# Reshaping a nanobody against a CoA-binding protein

The target was a CoA-binding protein, possibly a single domain of it.

Target sequence: MSGFRNPDEQAIAEQLNRTRRIAVVGLSPKEGRPSHGVGAALKRLGFELTAVRPGSHEVMGVPAVPSLRDLNGPVDMAVVFRRPEHVAEVVDDAIAAGVPALWLQDGVIDRDAARRAVDAGLFVVMDRCIYRDGVPLMQADAN

The binder was a nanobody of 113 residues, numbered here sequentially rather than by an antibody scheme.

Starting sequence: EVQLVESGGGVVQPGGSLRLSCVASRIIFSAHKMAWYRQTPGNQRDWLATITSAGKIGYADSVKGRFTVSRDNAKNTVYLQMNSLRPEDTALYYCRDFDYGYWGQGTLVTVSS

The predicted pose of the binder on its target:
Amino acid sequence: MSGFRNPDEQAIAEQLNRTRRIAVVGLSPKEGRPSHGVGAALKRLGFELTAVRPGSHEVMGVPAVPSLRDLNGPVDMAVVFRRPEHVAEVVDDAIAAGVPALWLQDGVIDRDAARRAVDAGLFVVMDRCIYRDGVPLMQADAN
Amino acid sequence: EVQLVESGGGVVQPGGSLRLSCVASRIIFSAHKMAWYRQTPGNQRDWLATITSAGKIGYADSVKGRFTVSRDNAKNTVYLQMNSLRPEDTALYYCRDFDYGYWGQGTLVTVSS
């Protein structure tokens, strides 16, 4: 009964239509990794990307920072590709950095951390793919 | 282009109260989520409270019951009423337009005997 529930499709569409600058946590330069494919798709769609990945200054031609706390400017959303045991830390970083929206990709699940983010005012989607499940919704409001 | 200006900080004794204000310009204030944060030297910012456009409020556990956030949309202002202040509340306090990620300049609160 209590706990986290994803927003409905209208809320997701509204959030994505307001989104331009995306921090991709766990963006991988390795083809074949989900974050690589989704990252490439987001670039093609015209989103401005920043990578969040320790130990690199650049990933896939976009600038990289070690954590969400190290972002050089505002972002509209963080898209997260991390194993569940790391989600709580990413959520804490997102809250501290004041990131307004958090998208936890397929299999990225921590209901307690997602609840904390929602309680802090973040828009949160969990266990969905932004490209497969989110982007198609952006077209619906035209009618 | 969003400007956020915090004020109301100062020096108070433990157990005292302060009211912080944050005036926002160049936004449709009534439509925005607004938040308060604080930061001590060498640490990341701590979230304190969020107030939505509809007036829904969330508080961090560390301040629940002592701090109250409110807004006055006619004045484009969000407030933080801080009661029962403790030395550990000493920090630079920031207002934030949560939806767009803008930071204010901060106002310093010092709680010392």

The site included the target's helical stretches Ile95–Ala97 and Val118–Ala120, the loops following them, and nearby Arg18, Arg21, Arg69 and Pro74–Asp76. Every structure and outcome below was computed, not measured.

At the start, the binder's Lys33, Tyr37, Thr50 and Arg96 hydrogen-bonded to the target backbone at Gly121, Ile95, Ala120 and Gly98, respectively. In the binder's framework, Gln44 bonded to target Arg69, and Trp47 lay against target Ile95, Asp119 and Ala120.

All substitutions were in the binder. Each candidate was built on, and compared with, the best design so far, called the reference.

## 1. Thr52→Lys/Phe98→Met/Gly101→Pro

Thr52 in CDR2 had no lasting contact. In CDR3, Phe98 rested against target Pro100, Gly121 and Leu122, while Gly101 grazed target Pro74.

Together, the substitutions were predicted to stabilize the complex, and all entered the reference. Lys52 hydrogen-bonded to the backbone of target Val118, Met98 kept only the Gly121 contact, and Pro101 nestled against target Pro74, Val75 and Pro100. Binder Tyr102 also gained a hydrogen bond to target Arg21. Proline may have filled a nonpolar patch while stiffening the loop, though its contribution was not isolated.

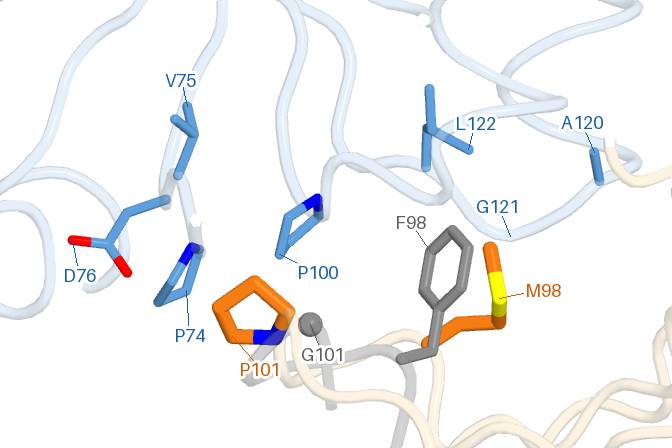
Phe98→Met/Gly101→Pro near target Pro74, Val75, Pro100 and Gly121, with old side chains gray, new ones orange and target residues blue. Dashes in these pictures mark polar contacts in a single prediction; the text goes by what most predictions agree on, which may be fewer bonds.

## 2. Asp99→Gly/Tyr100→Phe/Tyr102→Lys

In CDR3, Asp99 and Tyr100 only brushed target Pro100. Tyr102 bonded to target Arg21 and leaned on Pro74.

This candidate was expected to be a much weaker binder, and could not be placed reliably on the target. Glycine may have loosened the loop, or lysine may have been repelled by target Arg21.

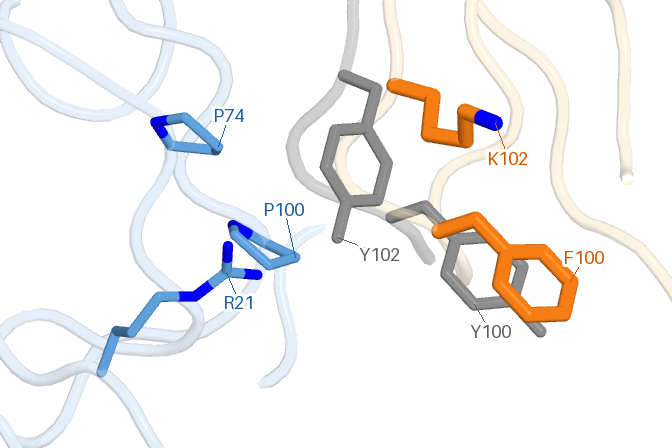
Tyr100→Phe/Tyr102→Lys beside target Arg21, Pro74 and Pro100.

## 3. Arg96→Gln/Tyr100→Phe/Tyr102→Glu

Arg96 in CDR3 lay against target Gly98 and bonded to its backbone. Tyr100 skimmed target Pro100, and Tyr102 engaged target Arg21 and Pro74.

The trio was predicted to destabilize the complex severely, leaving its geometry uncertain. Glutamate could in principle pair with target Arg21, but the shorter, neutral glutamine may have been unable to reach the Gly98 backbone.

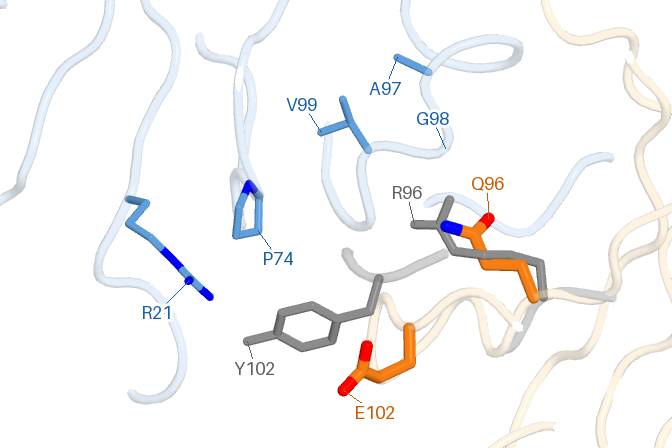
Arg96→Gln/Tyr102→Glu overlaid on the reference pose, with target Arg21, Pro74 and Gly98.

## 4. Arg96→Ser/Pro101→Phe

Arg96 held the backbone of target Gly98, while Pro101 covered target Pro74, Val75 and Pro100.

A far weaker binder was expected, and no dependable arrangement emerged. Serine lacks arginine's reach, and phenylalanine is bulkier and less constrained than proline, so either could have been responsible.

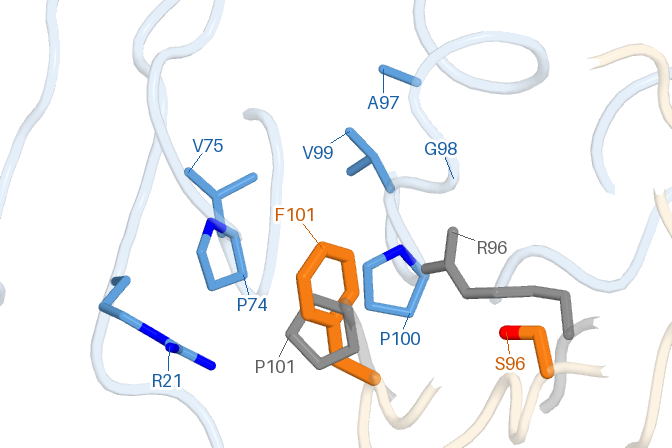
Arg96→Ser/Pro101→Phe near target Pro74, Val75, Gly98 and Pro100.

## 5. His32→Asp/Gly58→Val

His32 in CDR1 made no persistent contact, and Gly58 in CDR2 just reached target Asp119.

The pair was predicted to stabilize the complex, and both substitutions were carried forward. Asp32 stayed clear of the target, whereas Val58 settled against target Asp119. A small branched side chain plausibly filled space that glycine had left empty, although Asp32 could have helped indirectly.

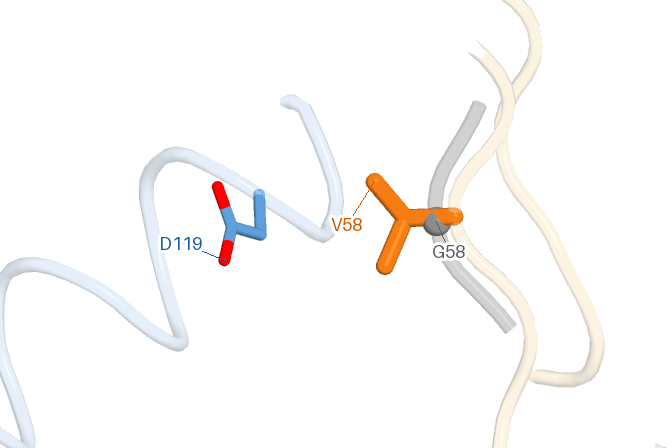
Gly58→Val next to target Asp119.

## 6. Asp99→Ser/Tyr102→Ala

Asp99 lightly touched target Arg18 and Pro100, and Tyr102 contacted target Arg21 and Pro74.

Predicted stability was essentially unchanged, so the reference stayed. Ser99 made the same glancing contacts, and Ala102 lost those of the tyrosine. The bond to target Arg21 therefore seemed dispensable, at least alongside Ser99.

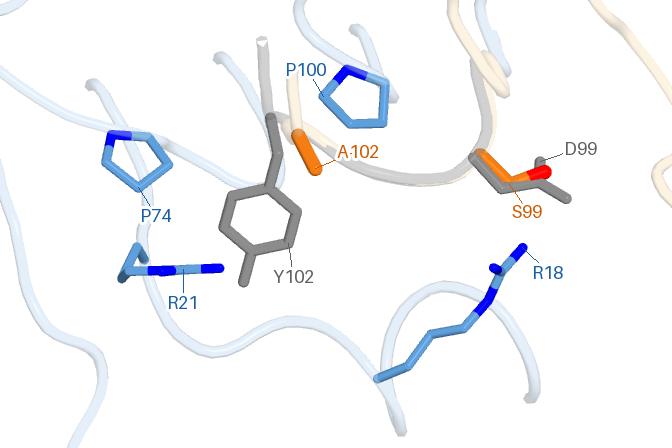
Asp99→Ser/Tyr102→Ala with target Arg18, Arg21, Pro74 and Pro100.

## 7. Arg96→Gln/Tyr100→Lys/Pro101→Arg

Arg96 bonded to target Gly98, Tyr100 grazed target Pro100, and Pro101 sat on the patch around target Val75.

These substitutions were predicted to destabilize the complex greatly, and the binder's position became unclear. Removing the backbone bond and putting a long, charged side chain on a nonpolar patch were both plausible causes.

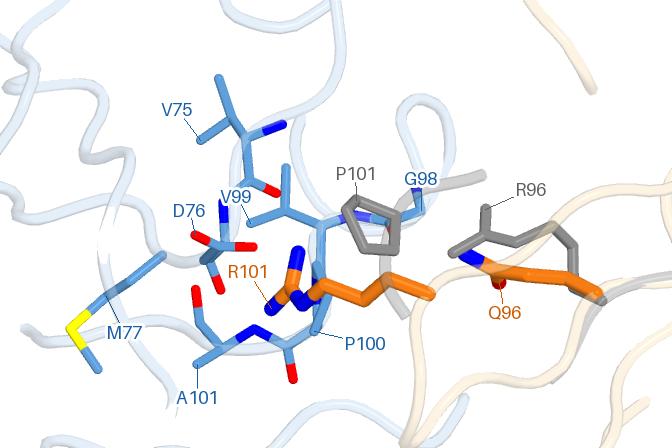
Arg96→Gln/Pro101→Arg overlaid on the reference pose, near target Val75, Asp76, Gly98 and Pro100.

## 8. Thr50→Gly/Lys56→Ile

In CDR2, Thr50 pressed against target Ala120 and bonded to its backbone. Lys56 formed a salt bridge with target Asp119.

The result was expected to be a much weaker binder, with no trustworthy binding mode. Glycine offers neither threonine's hydroxyl nor its methyl, which may have mattered, but the simultaneous change at position 56 left the cause open.

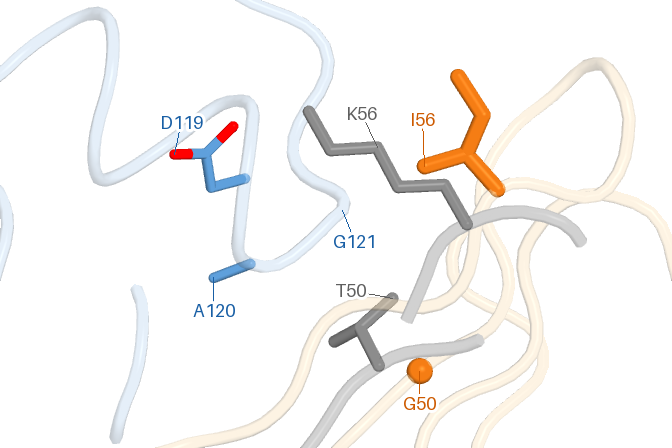
Thr50→Gly/Lys56→Ile beside target Asp119, Ala120 and Gly121.

## 9. Asp99→Ser/Tyr102→Thr

Asp99 sat at the fringe of target Arg18 and Pro100, while Tyr102 met target Arg21 and Pro74.

The candidate was expected to bind about as well as the reference, which was retained. Ser99 hydrogen-bonded through its backbone to target Arg18, and Thr102 made no steady contact. As with alanine, a small residue appeared tolerable at position 102.

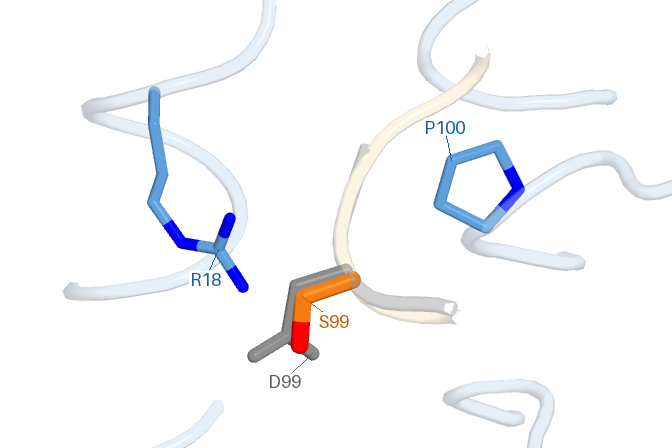
Asp99→Ser near target Arg18 and Pro100.

## 10. Val58→Ile/Tyr100→Lys

Val58 rested on target Asp119, and Tyr100 had only marginal contact with target Pro100.

The prediction was a sharply destabilized complex of uncertain structure. The contacts did not readily explain this. Isoleucine may have crowded a snug spot, or Tyr100 may have supported the shape of CDR3.

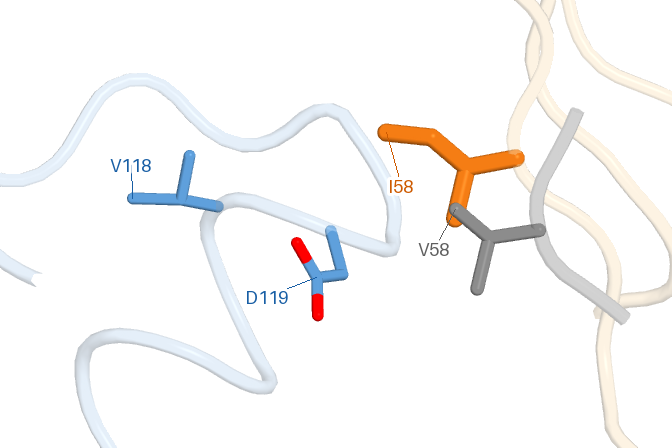
Val58→Ile beside target Val118 and Asp119.

## 11. Ile28→Lys/Ala31→Ile/Lys56→Ala

Ile28 and Ala31 in CDR1 had no regular contact with the target. Lys56 was salt-bridged to target Asp119.

This candidate was expected to be a stronger binder and became the reference. None of the new side chains touched the target consistently, so the contacts did not explain the gain. The salt bridge was apparently unnecessary, which shifted suspicion in candidate 8 toward Gly50 or isoleucine itself.

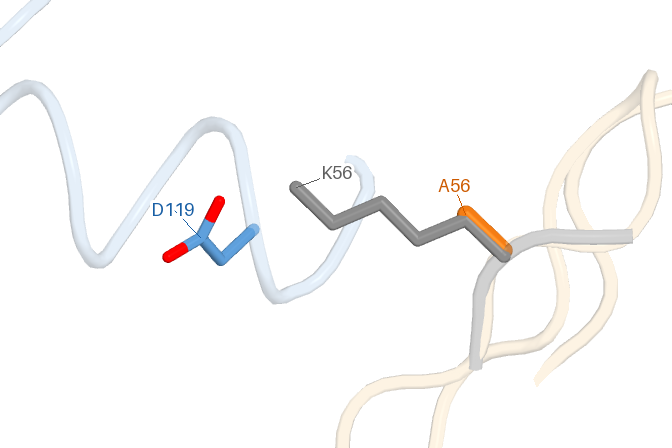
Lys56→Ala near target Asp119.

## 12. Thr50→Asp/Tyr102→Ile

Thr50 bonded to the backbone of target Ala120, and Tyr102 touched target Arg21 and Pro74.

A large destabilization was predicted, with no well-defined placement. Since position 102 had accepted alanine and threonine, Asp50 was the likelier cause. A charged carboxylate normally cannot donate a hydrogen bond to a backbone carbonyl, and this one would have sat near target Asp119.

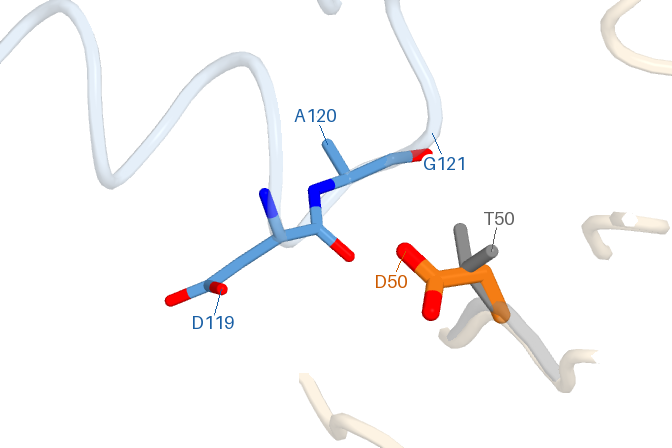
Thr50→Asp overlaid on the reference pose, with target Asp119, Ala120 and Gly121.

## 13. Thr50→Tyr/Lys52→Gly/Tyr100→Leu

Thr50 bonded to target Ala120. Lys52 by now only skimmed target Val118 and Asp119, as Tyr100 did target Pro100.

This combination was expected to be a far weaker binder. Tyr50 lay against target Ala120 and Gly121 without the hydrogen bond, Gly52 lost contact, and Leu100 remained peripheral. Binder Trp103 reached target Gly98, but Lys33 lost its hold on target Gly121, and Tyr37 no longer rested on target Ala96. The bulky ring at position 50 may have displaced neighboring contacts.

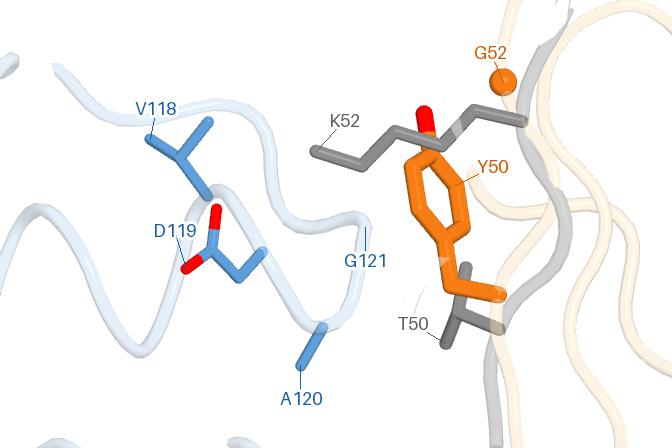
Thr50→Tyr/Lys52→Gly along target Val118, Asp119, Ala120 and Gly121.

## 14. Val58→Ala/Pro101→Gly

Val58 contacted target Asp119, and Pro101 covered target Pro74, Val75 and Pro100.

Trimming both was predicted to destabilize the complex markedly, and the binding mode was unresolved. Lost packing and a more flexible CDR3 were reasonable explanations, though the effects could not be separated.

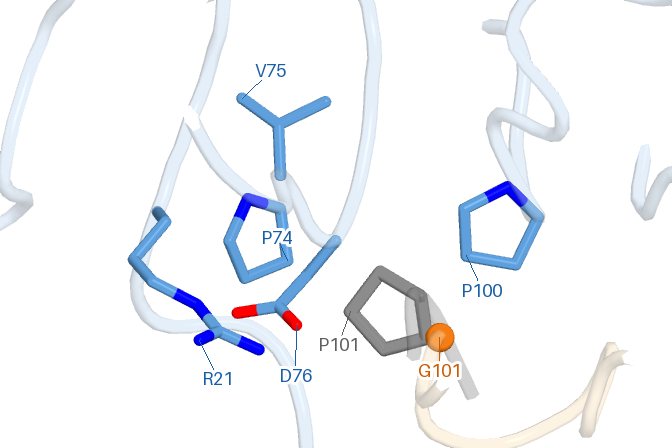
Pro101→Gly near target Pro74, Val75 and Pro100.

## 15. Lys33→His/Lys52→Tyr/Arg96→Asn

Lys33 in CDR1 and Arg96 bonded to the target backbone at Gly121 and Gly98, respectively. Lys52 brushed target Val118 and Asp119.

The candidate was expected to be a much weaker binder and found no convincing position. Histidine and asparagine may have been too short to preserve the backbone bonds, and Tyr52 may have added crowding.

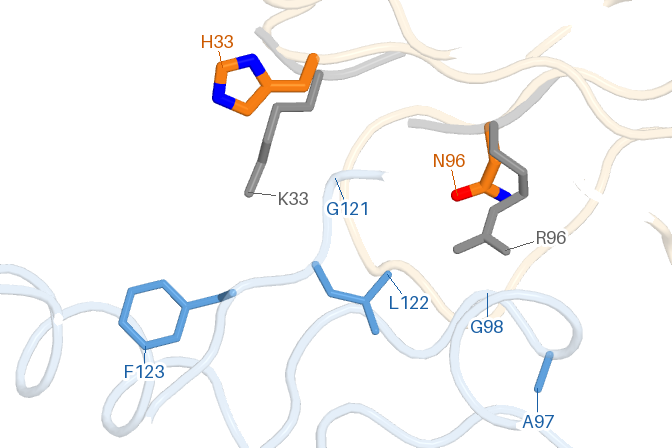
Lys33→His/Arg96→Asn overlaid on the reference pose, near target Gly98, Gly121 and Leu122.

## The resulting design

Candidate 11 was the best overall and was expected to be a far stronger binder than the start. It carried Ile28→Lys/Ala31→Ile/His32→Asp/Thr52→Lys/Lys56→Ala/Gly58→Val/Phe98→Met/Gly101→Pro. Its confidently modelled interface also included a salt bridge between binder Asp99 and target Arg18.

Final sequence: EVQLVESGGGVVQPGGSLRLSCVASRIKFSIDKMAWYRQTPGNQRDWLATIKSAGAIVYADSVKGRFTVSRDNAKNTVYLQMNSLRPEDTALYYCRDMDYPYWGQGTLVTVSS

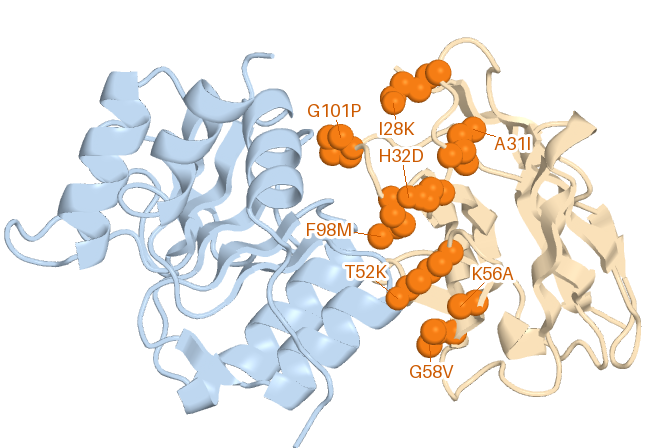
The final complex, with the target pale blue, the binder pale orange and side chains that differ from the start as orange spheres.

## What this target wants

The predictions favored hydrogen bonds to exposed target backbone: long, positive Lys33 and Arg96 reaching Gly121 and Gly98, and compact Thr50 donating to Ala120. Framework Tyr37 and Trp47 supplied aromatic surface around target Ile95, and polar Gln44 met target Arg69, although these positions were never varied. The favored packing came from modest side chains, with Val58 on target Asp119 and rigid Pro101 on target Pro74, Val75 and Pro100.

Binder positions 56, 99 and 102 accepted small residues. The predictions argued against shortening Arg96, making position 50 tiny, acidic or bulky, and replacing Val58 or Pro101. Every candidate that replaced Tyr100 also fared much worse, despite its slight contact. Because substitutions always came in groups, these preferences remained inferences, but they favored keeping the backbone bonds and filling the nearby gaps with compact side chains.